# Mutating an antibody Fv against a bHLH96-like transcription factor

The starting design was an antibody Fv modelled against a bHLH96-like transcription factor from the 50 kb inversion clade, whose sequence here may be a single domain. Every structure and effect on binding below was a prediction model's estimate, presumably sensible but never measured.

Target: MGEVQTSNIADVEVTMVESHANLKIRSKKRPKQLLKIVSSLHGMCLTILHLNVTTSDEFVFYSLSVKVEDNCKLGSVDEIAAAVYQMLERIHQESSILN

Starting design: VH: QVQLKESGPGLVAPSQSLSITCTVSGFSLTLRNVNWVRQPPGKGLEWLGMIKPNGSTAYNSALKSRLSISKDNSKSQVFLKMNSLHTDDTARYYCARNYFNSLGYWGQGTTLTVSS VL: DIQMTQSPASLSASVGETVTITCRASGNIGIELAWYQQKQGKSPQLLVYYATQLEDGVPSRFSGSGSGTQYSLKINSLQPEDFGSYYCQHSYSTPWTFGGGTKLEIK

Predicted starting complex, target first:
């Protein structure tokens, strides 16, 4: 049996054209996760222009278009992806504390 | 934007070795997996293996004794090496980057012909 | 190793028809299933990831379904640009494996 593809906190894919980024996130369902995502992206100076959310089994898939504001400290696709992944880690940790 | 481009020898004799290079741009090899896939003429797709950001590899079980995947992160290059070539190894060879545990970005592929 | 059994191997259909292509996995792969389209002389293109998620730019007449061991790709109202080859592929564990493919031809 080869290596099983399991259980990261989330998967994040980012593409960017000029000052606009598309974020795609696969995550498990967690309490208040959408609200926390919206709030956190705002705090990163990433303004949501479009949001699509779908669920399948235990997973939630987010597709977002955001504007990278002039004062945003995240200058690359890799930096945005890392920041979004760290955001999802914090949301996961918060849900685990309620145990 | 993510791009991958394969380059290889085109024509190789049986029993020799293959070396194909995948040059990537738009992402870092320290952050993303790269896969190799081949397709013999008129046939289906066959996964050959992958290399992970930390350099570890996984291979097609039937071919692993002949395959080696390596990379040079600073040159943004991934290398496929295959020894002891047979005519059955004639195929188009692709490199592709992971995307949600799928192959979301593909090179255009390079053709290898193994012929006497 | 997990094997993918894809059917049918070939399929003829007319523009405007609805077709379904299926894949069966030899073991449980959950949602770790992708679908690809390959047009003659081109690289494969991702259509569906995680069994049901449509990639950007893929028309909504395509849909993926299934979980566990049984999966389907449905194409509603076929268009001329939909003819070509289709492959499923699991990513549950290494080695990753593709289905044998389905050649979709215009009638």
């Amino acid at each position: 049996m080869g290596e099983v593809q399991t259980s990261n906190i989330a998967d994040v894919e980012v593409t960017m054209v000029e000052s606009h980024a598309n974020l795609k996130i696969r995550s498990k369902k967690r309490p208040k996760q959408l609200l926390k995502i919206v709030s956190s992206l705002h705090g990163m100076c990433l303004t949501i222009l479009h949001l699509n959310v779908t669920t399948s089994d235990e997973f939630v898939f987010y597709s977002l278009s955001v504007k990278v504001e002039d004062n945003c400290k995240l200058g690359s696709v890799d930096e945005i992806a890392a920041a979004v992944y760290q955001m999802l880690e914090r949301i996961h940790q918060e849900s685990s504390i309620l145990n | 934007q993510v791009q991958l481009k394969e380059s290889g020898p085109g024509l190789v004799a049986p029993s020799q070795s293959l070396s194909i290079t995948c040059t990537v741009s738009g992402f870092s090899l320290t952050l993303r997996n790269v896969n190799w896939v081949r397709q013999p003429p008129g046939k289906g797709l066959e996964w050959l293996g992958m290399i992970k950001p930390n350099g570890s590899t996984a291979y097609n079980s039937a071919l692993k004794s002949r395959l080696s995947i390596s990379k040079d992160n600073s040159k943004s290059q991934v290398f496929l090496k295959m020894n002891s070539l047979h005519t059955d190894d004639t195929a188009r060879y692709y490199c592709a980057r992971n995307y949600f545990n799928s192959l979301g970005y593909w090179g255009q592929g390079t053709t290898l012909t193994v012929s006497s | 190793d997990i094997q993918m059994t894809q059917s049918p191997a070939s399929l003829s259909a007319s523009v405007g028809e609805t077709v379904t292509i299926t894949c069966r996995a030899s073991g449980n792969i959950g949602i770790e299933l992708a679908w690809y389209q390959q047009k003659q002389g081109k690289s494969p293109q991702l259509l569906v990831y995680y069994a049901t998620q449509l990639e950007d730019g893929v028309p909504s007449r395509f849909s993926g379904s299934g979980s566990g061991t049984q999966y389907s790709l449905k194409i509603n109202s076929l268009q001329p640009e939909d003819f070509g080859s289709y492959y499923c592929q699991h990513s549950y564990s290494t080695p990753w494996t593709f289905g044998g493919g389905t050649k979709l031809e215009i009638k």

Antibody residues are marked HC (heavy chain) or LC (light chain), and numbering is sequential along each chain.

The Fv sat across the target's strands. HC R32 and HC R97 formed salt bridges with target E13, while HC F100 in CDR-H3 lay against target D11, E13, K24 and R26. From CDR-L2, LC Y50 hydrogen-bonded to target D11 and R26, and LC E55 and LC D56 paired with target K24. CDR-L3 ran along the target's N-terminal loop, where HC K52 also met target E3, and HC L31 rested on a helix at target D78.

Round 1. The binder carrying HC R97N and LC T52Y was predicted to bind far worse than the parent sequence, meaning the best design so far. HC R97 had paired with target E13, whereas LC T52 only grazed target S56. The variant could not be placed reliably, plausibly because a short, neutral asparagine cannot replace that salt bridge.

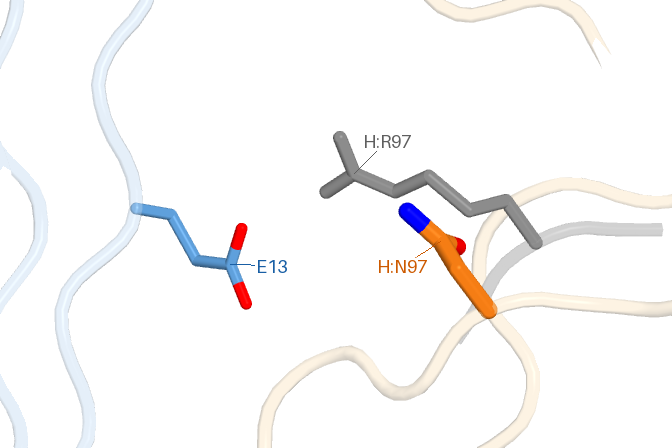
HC R97N beside target E13, with the old side chain gray, the new one orange and target residues blue. These views use one predicted model apiece and draw its polar contacts as dashes; the text follows the consensus of the predictions, so the two can differ.

Round 2. Relative to the parent sequence, HC R97Y with LC E32S seemed to strongly disfavor modelled complex formation. No dependable pose emerged. LC E32 in CDR-L1 had made no steady contact, so the lost positive charge beside target E13 was the likelier cause.

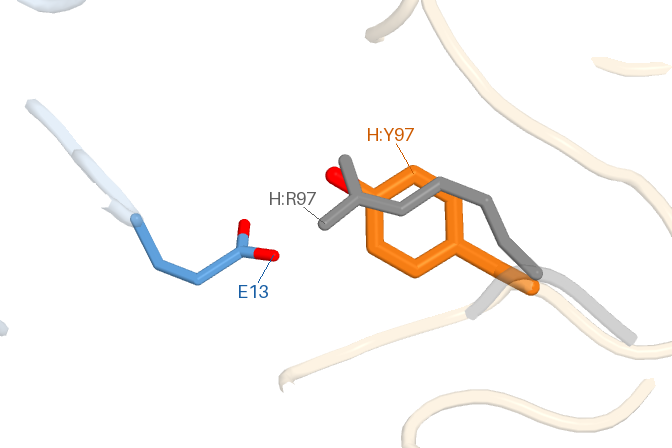
HC R97Y beside target E13.

Round 3. Taken together, HC L31V, HC F100P and LC D56N appeared to disfavor predicted binding greatly, leaving the pose uncertain. Proline removed the ring that had covered the target's strands and would restrict the CDR-H3 backbone, while asparagine removed a charge facing target K24. Either could have mattered, as could the shorter valine near target D78.

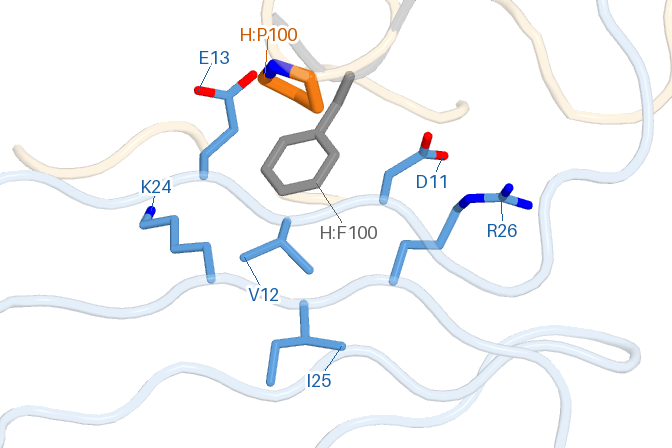
HC F100P laid onto the parent's pose, with target D11, E13, K24 and R26.

Round 4. The binder carrying LC Y50W and LC Q53M roughly matched the parent sequence in predicted binding and was not kept. Tryptophan lay against target D11, R26 and F61 without tyrosine's hydrogen bonds, and methionine gave up glutamine's contact with target F61. A new salt bridge from LC E32 to target R26, and contact between HC F100 and target V12, may have compensated.

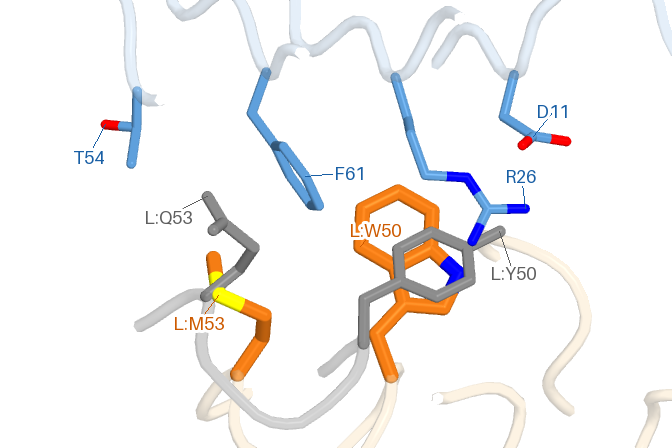
LC Y50W and LC Q53M with target D11, R26, T54 and F61.

Round 5. Relative to the parent sequence, HC F100N, LC Y50D and LC S93R were computed to disfavor the complex heavily. No trustworthy pose remained. Two aromatic rings that had covered target R26 became small polar groups, one an acid that might repel target D11, and a bulky arginine replaced the serine beside target V4.

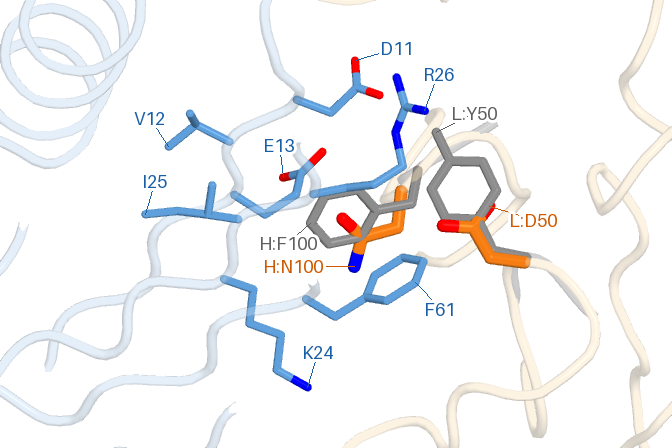
HC F100N and LC Y50D laid onto the parent's pose, with target D11, E13, K24, R26 and F61.

Round 6. As a set, HC P53R, HC S56G and HC F100L appeared to favor predicted binding, and all were carried into a new parent sequence. In CDR-H2, arginine reached target Y85, which proline had not, while HC position 56 still made no steady contact. Leucine kept target D11, E13 and K24 but exchanged R26 for V12. LC E32 now paired with target R26, although LC I31 lost target F59 and LC E55 lost target K24. Both the helix contact and leucine's fit may have helped.

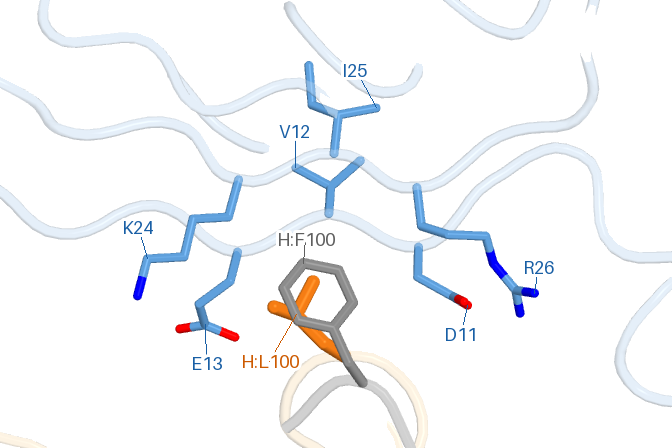
HC F100L with target D11, V12, E13, K24 and R26.

Round 7. The binder carrying HC R53G and HC N101K underperformed the parent sequence in predicted binding. Glycine lost target Y85, and where asparagine had touched target Q5, lysine put a positive charge near target R26, suggesting repulsion. The pose shifted, and HC Y99 lost a hydrogen bond to target K24.

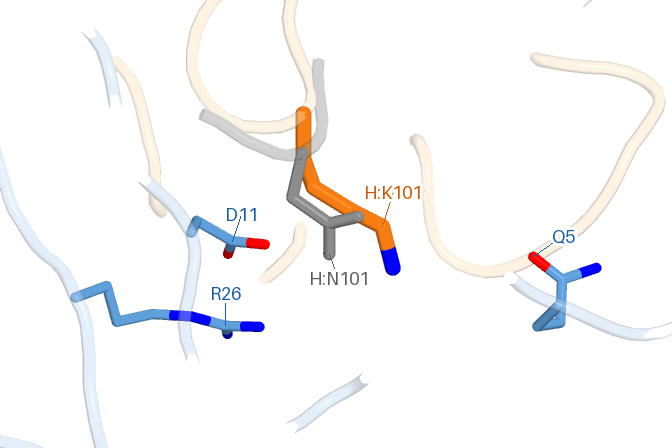
HC N101K with target Q5, D11 and R26.

Round 8. Relative to the parent sequence, HC L31G with HC R97I seemed to sharply disfavor modelled complex formation, and no reliable placement was found. Glycine had no side chain to stand in for leucine against target D78 and A82, and isoleucine had no charge for target E13. Either loss might have been responsible.

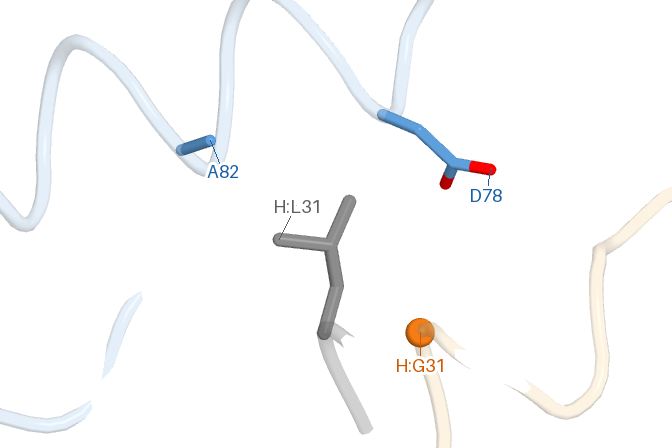
HC L31G with target D78 and A82.

Round 9. Taken together, HC R32K and HC L100E appeared highly unfavorable for predicted binding, with no settled pose. Lysine kept the charge but not the forked tip of the arginine, which had engaged both target E13 and the backbone of target V12. Glutamate probably suited the space beside acidic target D11 and E13 poorly.

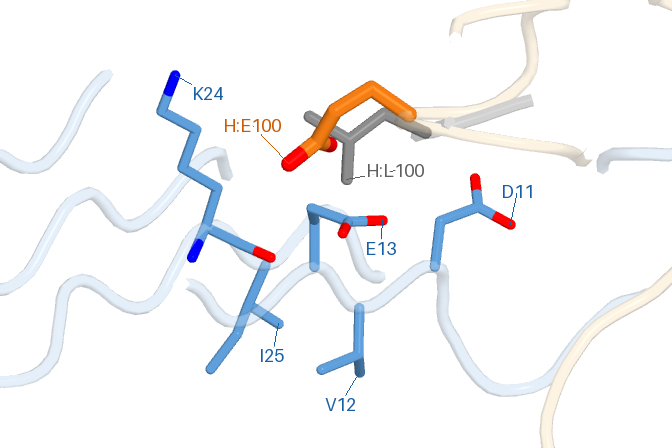
HC L100E laid onto the parent's pose, with target D11, V12, E13 and K24.

Round 10. The binder carrying HC N101R and LC Y92I about equalled the parent sequence in predicted binding and was set aside. Arginine formed a salt bridge with target D11, despite lying near positive target R26. Isoleucine lost tyrosine's contacts with target V4, Q5 and T6, and the shifted pose shed salt bridges to target E3, E13 and K24. The new pairing may have offset these losses.

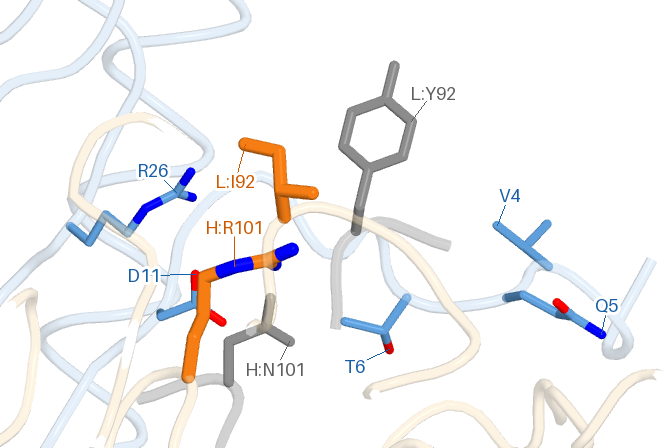
HC N101R and LC Y92I with target V4, Q5, T6, D11 and R26.

Round 11. Relative to the parent sequence, HC R97Y, HC L100F and HC Y105N were predicted to disfavor the complex severely. The pose was unresolved. Phenylalanine had been accommodated in the starting design and HC Y105 had only brushed target E13, so suspicion fell mainly on losing the arginine's salt bridge.

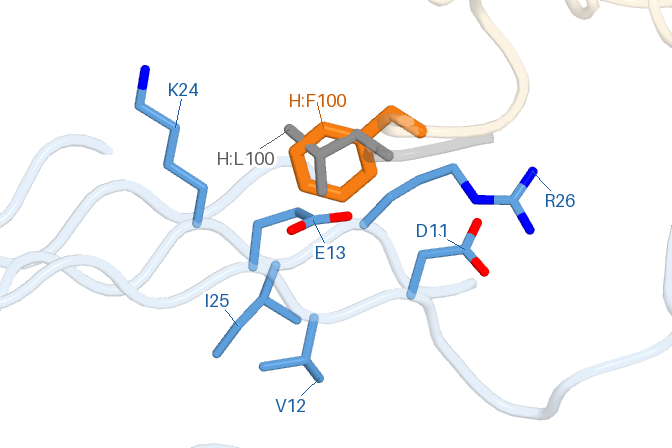
HC L100F with target D11, V12, E13, K24 and R26.

Round 12. As a pair, LC D56W and LC T94E appeared to disfavor modelled binding strongly and gave no credible pose. Tryptophan could not keep aspartate's salt bridge with target K24. Threonine had hydrogen-bonded to the backbone of target G2 and E3, and a glutamate there might have been repelled by the latter's acidic side chain.

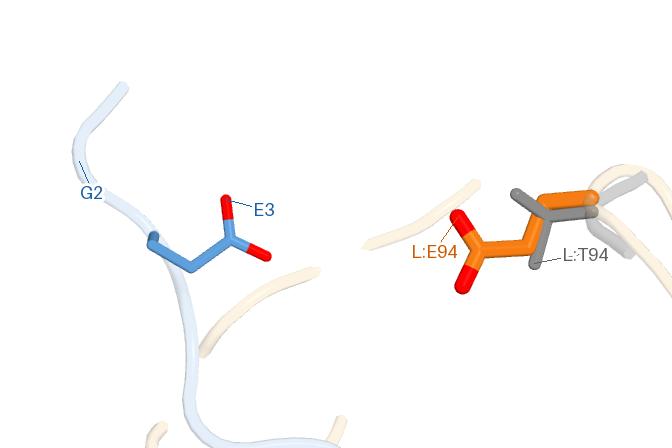
LC T94E with target G2 and E3.

Round 13. The binder carrying HC L100K, LC I31K and LC Y92I fell far below the parent sequence in predicted binding and could not be positioned with confidence. Lysines replaced nonpolar side chains that had touched target K24 and F61, respectively, perhaps adding repulsion and the cost of burying charge. The tyrosine against target V4 and T6 was also gone.

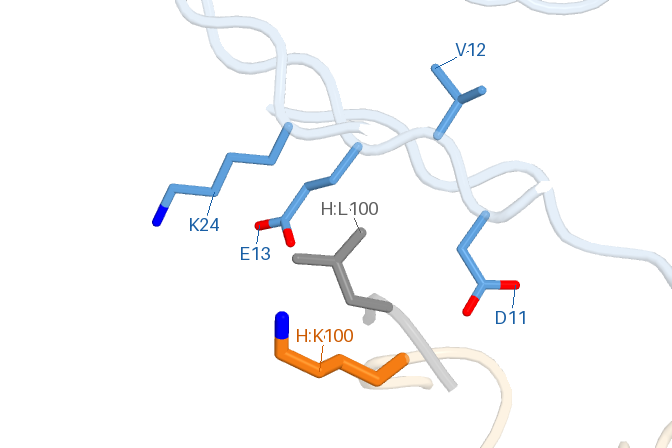
HC L100K with target D11, V12, E13 and K24.

Round 14. Relative to the parent sequence, HC R97K with HC N101Y seemed to greatly disfavor computed complex formation, leaving no firm pose. Lysine preserved the charge, so target E13 may have needed arginine's reach and geometry. Alternatively, tyrosine may have crowded the spot where asparagine had met target Q5.

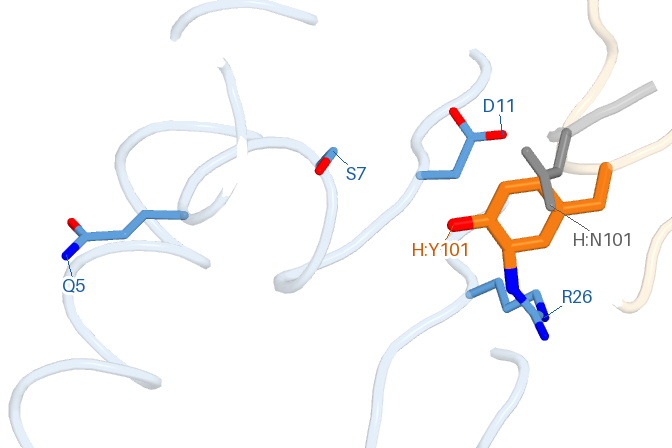
HC N101Y with target Q5, S7, D11 and R26.

Round 15. Taken together, HC L31V, HC N101K and LC Y92A appeared to disfavor predicted binding. Valine only skimmed the helix on which leucine had rested, lysine touched target D11 but neared the like charge of target R26, and alanine lost hold of the N-terminal loop. In the shifted pose, gains such as a salt bridge from HC R32 to target D78 apparently did not cover further losses along that loop.

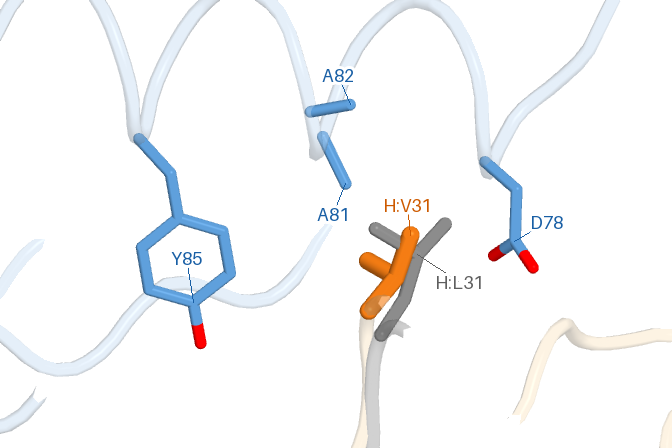
HC L31V with target D78, A81, A82 and Y85.

Round 16. The binder carrying HC N98E and HC N101S far outperformed the parent sequence in predicted binding and replaced it. Where HC N101 had simply leaned on target Q5, serine hydrogen-bonded to target Q5, D11 and R26, adding a backbone hydrogen bond to D11. HC N98 had hardly reached target E13, but glutamate hydrogen-bonded to target Q5, albeit close to acidic target D11. A small hydroxyl that both donates and accepts hydrogen bonds plausibly suited this mixed-charge site, though neither mutation was tested alone.

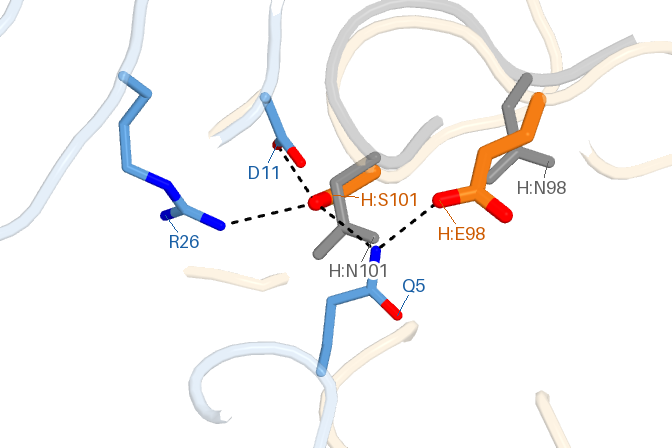
HC N101S and HC N98E with target Q5, D11 and R26.

Round 17. Relative to the parent sequence, HC R53P with HC L100M seemed to strongly disfavor the modelled complex. Proline gave up a now faint contact with target Y85, and methionine touched the same residues as leucine, so direct contacts explained little. The cost may have been indirect: HC S101 lost its hydrogen bond to target R26 and its backbone bond to target D11, and LC E32 lost its salt bridge, although LC Y50 gained a hydrogen bond to target R26.

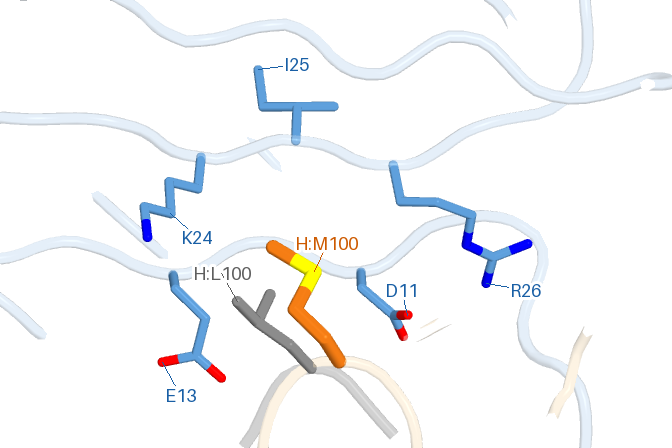
HC L100M with target D11, E13, K24 and R26.

Round 18. As a pair, HC L31I and LC Y92G appeared to weaken predicted binding greatly. Isoleucine kept target D78 but traded A82 for Y85. Glycine scarcely met target V4, whereas tyrosine had covered target M1 and V4 and shared a backbone hydrogen bond with target Q5. HC E98 also lost target Q5, suggesting a looser grip on the N-terminal loop.

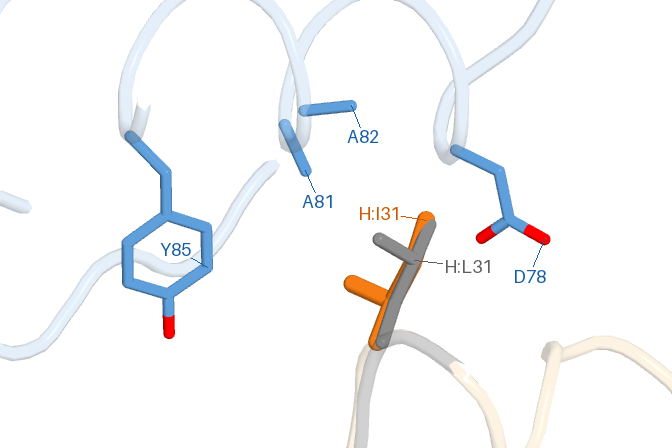
HC L31I with target D78, A81, A82 and Y85.

The best design overall came from round 16 and was predicted to bind far better than the start, with a confidently modelled interface. It carried HC P53R, S56G, N98E, F100L and N101S, with the LC unchanged.

Final design: VH: QVQLKESGPGLVAPSQSLSITCTVSGFSLTLRNVNWVRQPPGKGLEWLGMIKRNGGTAYNSALKSRLSISKDNSKSQVFLKMNSLHTDDTARYYCAREYLSSLGYWGQGTTLTVSS VL: DIQMTQSPASLSASVGETVTITCRASGNIGIELAWYQQKQGKSPQLLVYYATQLEDGVPSRFSGSGSGTQYSLKINSLQPEDFGSYYCQHSYSTPWTFGGGTKLEIK

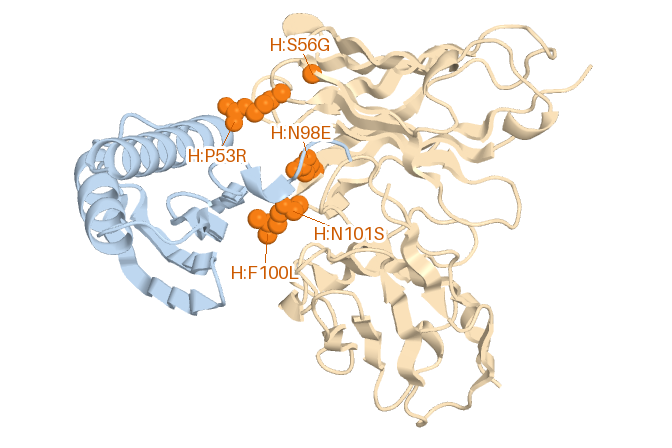
The final complex, with the target pale blue, the binder pale orange and side chains that differ from the start as orange spheres.

On the target's strands, the predictions favored arginines at HC 32 and HC 97 facing target E13, leucine at HC 100 across target D11, E13 and K24, and HC E98 with a small HC S101 to engage target Q5, D11 and R26. Nearby, they accepted tyrosine or tryptophan at LC 50 and favored keeping an acid at LC 56 for target K24. At the edges, they favored HC L31 and HC R53 toward the helix, and LC Y92 and LC T94 along the N-terminal loop.

Because mutations always came in groups, these preferences remained inferences. The predictions argued against replacing HC R97, even with lysine, against proline, polar or charged residues at HC 100, and against shrinking HC L31 or cutting LC Y92 down to alanine or glycine. At HC 101, lysine and tyrosine appeared only in poorer variants and arginine in one that broke even, so the predictions favored a small, uncharged hydrogen-bonding side chain there.